# Nanobody substitutions against cytochrome b-c1 complex subunit 7

The target is the eukaryotic cytochrome b-c1 complex subunit 7: MQLREAAHRSLLSAALRRREMLASLWNRASTAYRAKVGRELSNHGLLYEDCLIETEEVKLALKRLPPDVLNAREQRLKRAMVLSSQIKTLPPEVAEKLDPFESYLGPYLEQVKKEKEELLLTK

The starting nanobody, numbered sequentially along its chain like the target: QVQLVESGGGLVQAGGSLRLSCAASGSISSAIAMGWYRQAPGKQRELVAAIKSNGYILYADSVKGRFTLSRDNAKNTVYLQMNSLKPEDTAVYYCNVLGLGNYWGQGTQVTVSS

Predicted structure:
């Protein structure tokens, strides 16, 4: 009885440690991916939200941007295309100042999603 | 990771046509721009045609009216239809996808003889 219970608890503890190790590996992989993406974005002066898939919601959100935010986005895209065409990257001192995960579109995207949800409720 | 495979290059006489294809192995839906660049010997690589994420297409002045860029989203493929080819169009043509990363194909040679 006691040996069987001890063996069961030992197997359960091993299973929990394995699950924790797998979760840690997943978190490290996600951190590595974010770091890789961040470097590539910064090298071309891009933000993550510049590259969002242009669903209907994203297209609507883009139309709602303040003119100066939209213009800044267009200038970032233009610069990135020029750099790519020359097989160049931004100088490190410029790239370091960019936060590639800074959000400018998120609030408008949330607004569009909330409006779409409200519309579906009126059907 | 995105891998790009170009095809359709070759030798053609002036006035002829070629169609280049670039197939992407992976999602390109997050790209800010996708298209074609070219590099002639002794010259810098230059934009030929690119489609931006908003669907707008940019063409180099030297190819406007002669080249047409199109995209097949279902096949993750872009095409460059090149008509009325000139010897000046002779170059290595590279497919490019720019977005979360900057990806280039291996290049395909286009040679236009007089």
């Amino acid at each position: 009885m006691q040996l069987r219970e001890a063996a069961h608890r030992s197997l359960l503890s091993a299973a929990l440690r394995r699950r924790e190790m797998l979760a840690s590996l997943w978190n490290r992989a996600s951190t590595a991916y974010r770091a890789k993406v961040g470097r590539e974005l910064s090298n071309h002066g891009l933000l993550y939200e510049d590259c969002l898939i242009e669903t209907e919601e994203v297209k609507l959100a883009l139309k709602r941007l303040p003119p100066d935010v939209l213009n800044a986005r267009e200038q970032r895209l233009k610069r990135a295309m020029v750099l790519s065409s020359q097989i160049k990257t931004l100088p490190p001192e410029v790239a370091e100042k960019l936060d590639p995960f800074e959000s400018y579109l998120g609030p408008y995207l949330e607004q569009v999603k909330k409006e779409k949800e409200e519309l579906l409720l009126t059907k | 990771q995105v891998q790009l495979v170009e095809s359709g290059g070759g030798l053609v006489q002036a006035g002829g046509s070629l169609r280049l294809s670039c197939a992407a192995s992976g999602s390109i839906s997050s790209a800010i721009a996708m298209g074609w660049y070219r590099q002639a010997p002794g010259k810098q690589r230059e934009l030929v045609a690119a489609i931006k994420s908003n669907g707008y297409i940019l063409y180099a002045d030297s190819v406007k009216g002669r080249f047409t860029l199109s995209r097949d989203n279902a096949k993750n493929t872009v095409y460059l239809q090149m008509n009325s080819l000139k010897p000046e169009d002779t170059a290595v043509y590279y497919c490019n996808v720019l977005g979360l990363g900057n990806y280039w194909g291996q290049g395909t040679q286009v040679t236009v003889s007089s």

Every structure and binding effect described here is a computed prediction rather than a measurement.

## 1. S53A

The interface after S53A is plausibly less stable than in the parent, the best design so far, which here is the starting nanobody. Ser53, in CDR2, hydrogen-bonds to the target's Glu54. Alanine lacks the hydroxyl needed for that bond, and the variant has no reliable modelled pose. A polar partner for Glu54 seems worth having, and Ser53 stays.

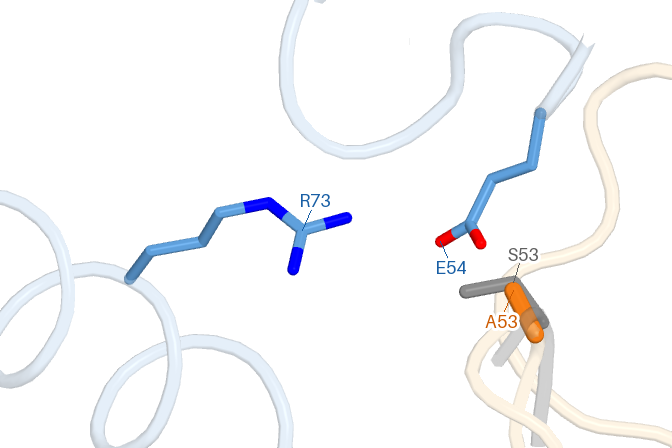
S53A beside target Glu54 and Arg73, with the old side chain in gray, the new one in orange and target residues in blue. The close-ups each come from a single predicted structure, whose polar contacts are dashed; some don't hold up in repeat predictions, and the text doesn't count them.

## 2. S29A

Against the parent, S29A likely loses on binding. Ser29 in CDR1 rests against Ile53 in a target loop. Alanine might seem a natural neighbor for a hydrophobic side chain, yet this variant cannot be placed on the target with confidence. The single original contact does not explain the loss, and serine is kept.

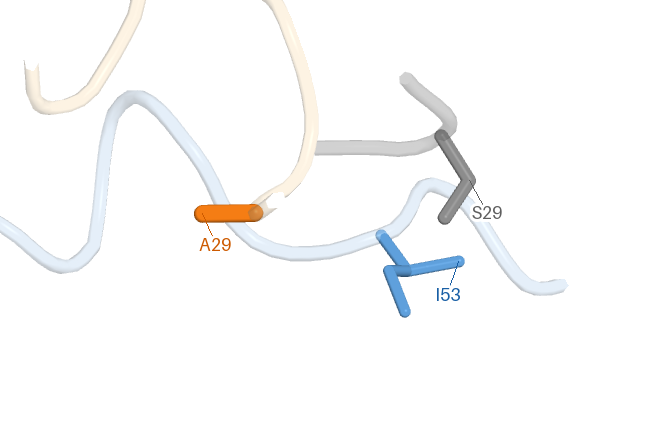
S29A near target Ile53, with the variant overlaid on the parent's pose.

## 3. G99A

Within the binder, G99A sharply decreases predicted affinity for the target. Gly99 in CDR3 only grazes the target's Leu41, Leu46 and Cys51, and adding a methyl group leaves the binding pose uncertain. Glycine fits tight spaces and adopts backbone angles that other residues find costly. Either property could matter here, so having few contacts does not make a position free to change.

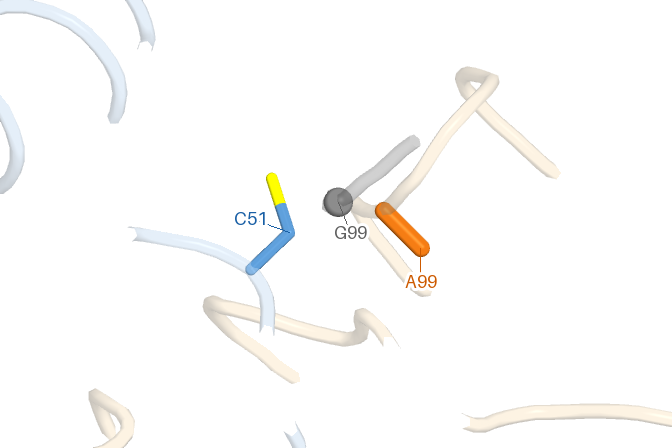
G99A next to target Cys51.

## 4. S53R

With S53R, the interface is plausibly more stable. Where the binder's serine offered target Glu54 a hydrogen bond, arginine packs against it and forms a salt bridge. It also hydrogen-bonds to the backbone of target Leu52. Its long reach and positive charge appear to suit this spot well enough to offset the like charge of the target's nearby Arg73.

Elsewhere, binder Tyr37 gains a hydrogen bond to target Ser84, while binder Ala33 and Leu98 lose their packing against target Met81 and Ser84, respectively. This design becomes the parent.

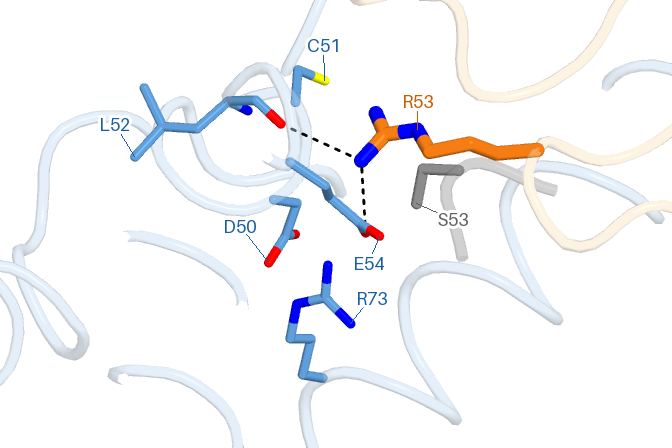
S53R among target Asp50, Cys51, Leu52, Glu54 and Arg73.

## 5. G101A

G101A likely loses to the parent on binding by a wide margin. Gly101 in CDR3 makes only glancing contact with the target's Glu40, and the alanine version finds no dependable pose. So little contact cannot account for the drop, which may instead reflect a need for glycine in shaping the loop.

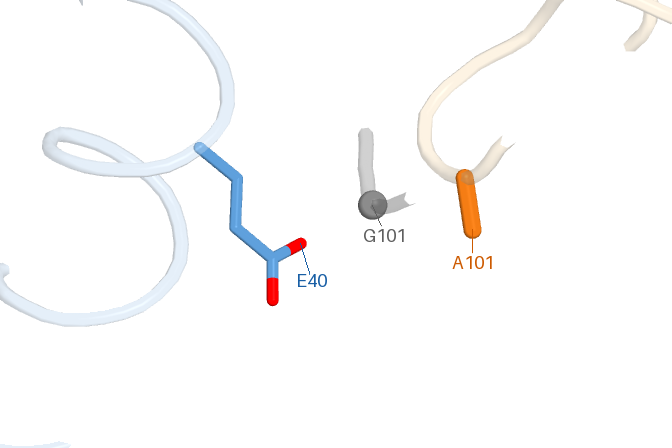
G101A alongside target Glu40.

## 6. G99F

The G99F change greatly lowers the binder's expected affinity. In principle, an aromatic ring could turn Gly99's faint contacts with target Leu41, Leu46 and Cys51 into substantial hydrophobic packing. Instead, no convincing pose emerges. With both a small and a large replacement faring badly, the loop probably needs glycine's backbone freedom or has no room for a side chain.

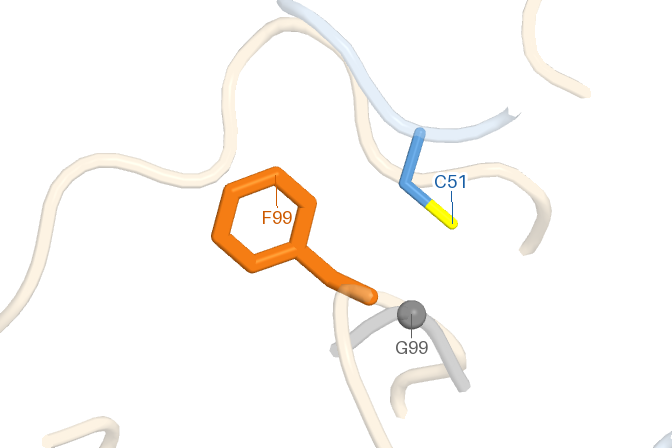
G99F next to target Cys51.

## 7. L100W

The complex carrying L100W is plausibly more stable than the parent's. Leu100 in CDR3 packs against the target's Val37, Tyr48 and Cys51. Tryptophan keeps Tyr48 and Cys51, trades Val37 for Leu41 and Leu52, and adds a hydrogen bond to the Tyr48 backbone.

The broad indole ring can cover more of this hydrophobic patch, and its NH can donate a hydrogen bond, which leucine's side chain cannot. Both features may contribute. The parent now carries S53R+L100W.

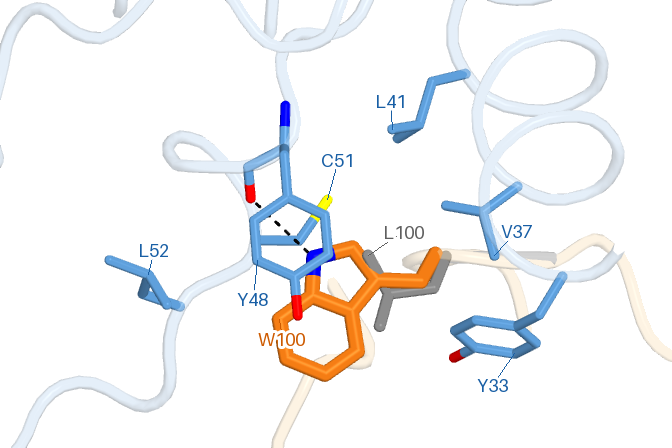
L100W amid target Tyr33, Val37, Leu41, Tyr48, Cys51 and Leu52.

## 8. G101L

Compared with the parent, G101L likely binds far more weakly. Leucine puts a branched hydrophobic group where the binder's Gly101 just brushes the acidic target residue Glu40, and the resulting pose is unreliable. Since the much smaller alanine also fared badly, losing glycine is a likelier cause than leucine's particular bulk.

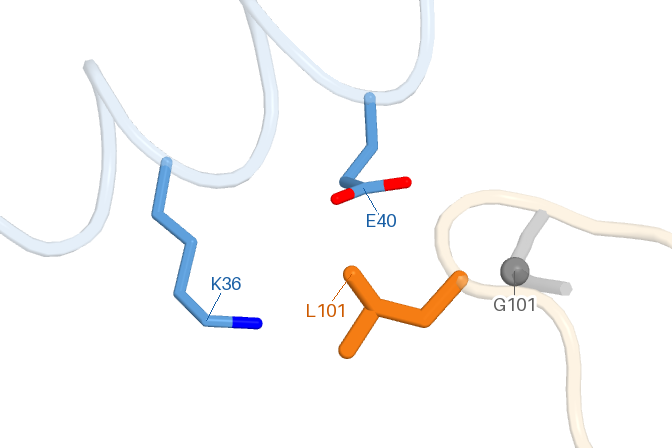
G101L near target Lys36 and Glu40.

## 9. I32L

In the binder, I32L causes a steep fall in predicted affinity. Ile32 in CDR1 nestles against the target's Leu46, Cys51 and Leu77, and the leucine variant has no well-defined placement. The two side chains are equal in size and similarly hydrophobic, but isoleucine branches closer to the backbone. That suggests the fit depends on shape as well as hydrophobicity.

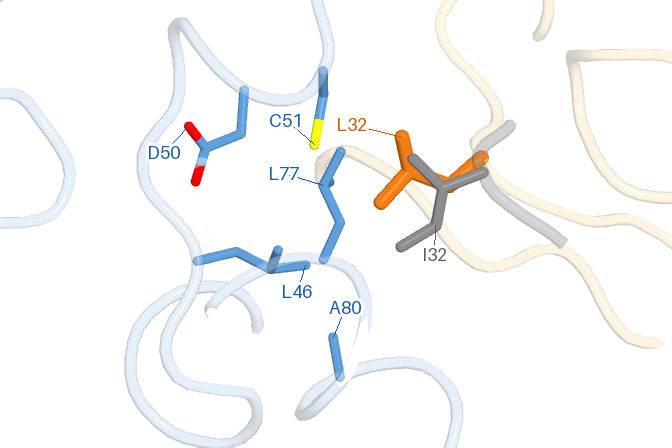
I32L among target Leu46, Asp50, Cys51, Leu77 and Ala80.

## 10. K52A

After K52A, the interface is plausibly more stable. Lys52 in CDR2 packs against the target's Met81, and alanine preserves that contact. A small nonpolar group may simply be a better neighbor for methionine than a long, flexible, charged one.

Contacts also shift elsewhere. Binder Ser29 moves its packing from target Ile53 to Cys51, and binder Ser30 gains a backbone-to-backbone hydrogen bond with Cys51. Binder Trp100 loses touch with target Leu52. The benefit could therefore come partly from CDR1 settling differently. The new parent is K52A+S53R+L100W.

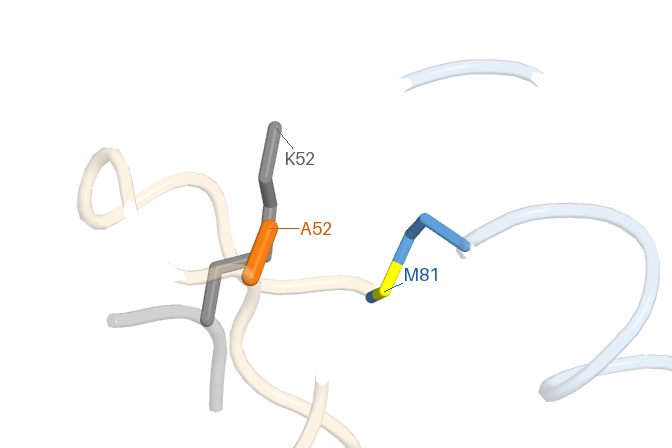
K52A beside target Met81.

## 11. I32R

Against the parent, I32R likely loses heavily on binding. It replaces the binder's compact Ile32 with a long, charged side chain facing target Leu46, Cys51 and Leu77, and no trustworthy pose results. Burying a charge among these residues would be costly. Given that leucine also did poorly, however, the shared problem may be the loss of isoleucine's close fit.

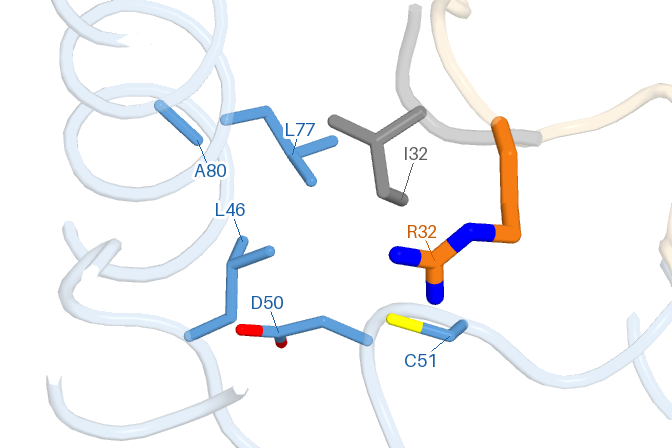
I32R overlaid on the parent's pose, with target Leu46, Asp50, Cys51, Leu77 and Ala80.

## 12. N102D

The N102D change markedly reduces the nanobody's computed affinity. Asn102 in CDR3 lies against the target's His44, while the aspartate variant cannot be positioned with confidence. Aspartate has nearly the same shape, but it carries a negative charge and lacks the amide's hydrogen-bond donor. Repulsion from the target's Glu40 is one possible cause, though the contacts do not establish it.

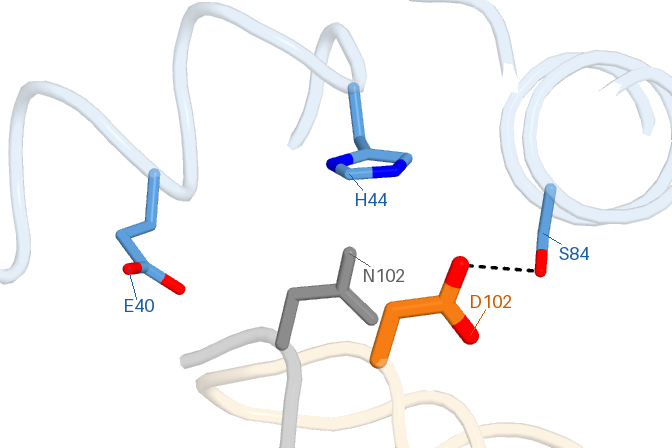
N102D near target Glu40, His44 and Ser84.

## 13. L98M

The interface with L98M is plausibly much less stable. Leu98 in CDR3 packs against the target's His44, Leu46 and Ala80. Methionine retains His44 and Ala80 but exchanges Leu46 for Ser84. Giving up a hydrophobic partner for a polar one, with a more flexible side chain, may loosen the fit, although that modest rearrangement hardly explains so large a loss.

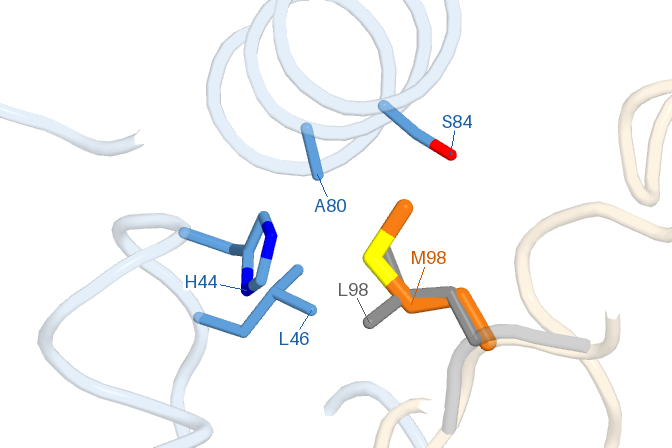
L98M among target His44, Leu46, Ala80 and Ser84.

## 14. R53S

R53S, which restores the original serine, likely falls far behind the parent on binding. In the parent, Arg53 forms a salt bridge with target Glu54 and a hydrogen bond to the backbone of target Asp50. Serine scarcely reaches either residue or the target's Arg73.

The binder also loses both Ser29 and Ser30 contacts with target Cys51, along with Tyr37's packing against target Ile87. Arginine thus appears to help seat the wider interface, even with Ala52 and Trp100 present, and it is retained.

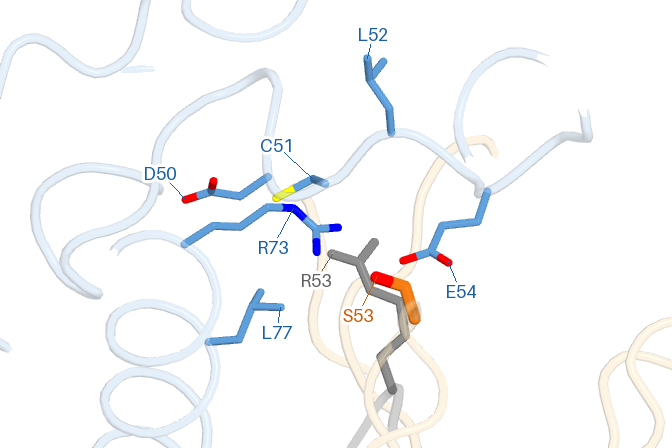
R53S with target Asp50, Cys51, Leu52, Glu54, Arg73 and Leu77.

## 15. S30L

Within the binder, S30L decreases predicted affinity. Ser30 in CDR1 shares a backbone hydrogen bond with target Cys51. Leucine keeps that bond and adds packing against target Ile53 and Glu54, so the contacts alone do not explain the decline. One possibility is that it crowds the glutamate on which the binder's Arg53 relies. Serine stays.

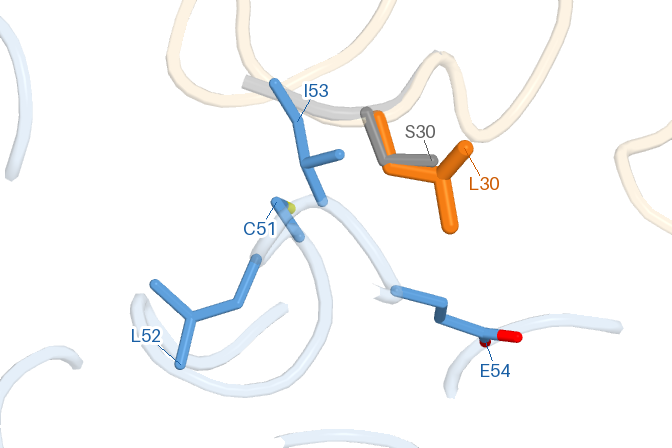
S30L beside target Cys51, Leu52, Ile53 and Glu54.

## 16. L98H

With L98H, the interface is plausibly far less stable. Histidine brings a flat, polar ring to the spot where binder Leu98 meets target His44, Leu46 and Ala80, and the modelled pose becomes uncertain. Together with the methionine result, this points to a site that prefers leucine's branched, nonpolar shape.

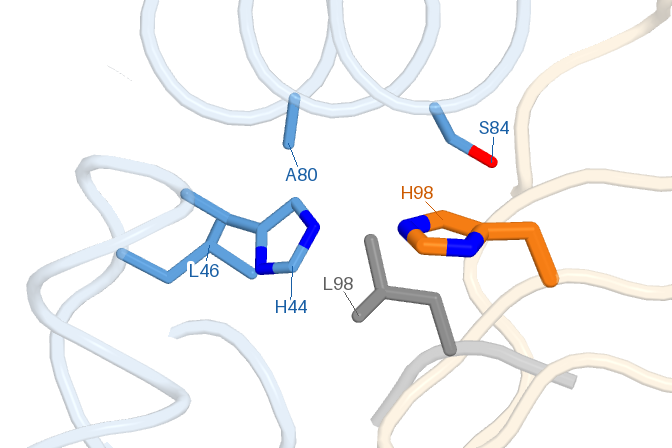
L98H among target His44, Leu46, Ala80 and Ser84.

## The resulting nanobody

The best design overall is K52A+S53R+L100W, which has a confidently modelled interface and is predicted to bind far better than the starting nanobody.

Its sequence is: QVQLVESGGGLVQAGGSLRLSCAASGSISSAIAMGWYRQAPGKQRELVAAIARNGYILYADSVKGRFTLSRDNAKNTVYLQMNSLKPEDTAVYYCNVLGWGNYWGQGTQVTVSS

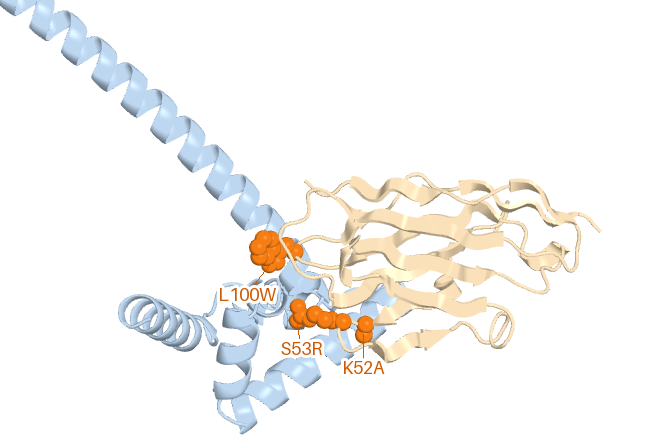
The whole final complex, with the target in pale blue, the binder in pale orange and the side chains that differ from the start as orange spheres.

## What this target wants from a binder

The predictions favor closely fitted hydrophobic side chains at the heart of the interface. Isoleucine at binder position 32 meets target Leu46, Cys51 and Leu77, and leucine at 98 meets His44, Leu46 and Ala80. Position 100 benefits from tryptophan, which in the final model covers target Val37, Tyr48 and Cys51 and hydrogen-bonds to the Tyr48 backbone.

In CDR2, they favor arginine at 53, reaching target Glu54 and the Asp50 backbone, beside a small alanine at 52 against target Met81. Serine is preferred at binder positions 29 and 30, next to target Cys51, as is neutral asparagine at 102, against target His44. The binder's framework also contributes, with Tyr37 contacting target Ser84, Ser85 and Ile87 and Arg45 contacting Ile87, though neither was varied.

The predictions argue against replacing the binder's Gly99 or Gly101, introducing charge at 32 or 102, shortening Arg53, or adding bulk at 30. Even conservative hydrophobic swaps at 32 and 98 are expected to be costly, so a binder for this surface should match its shape as well as its chemistry.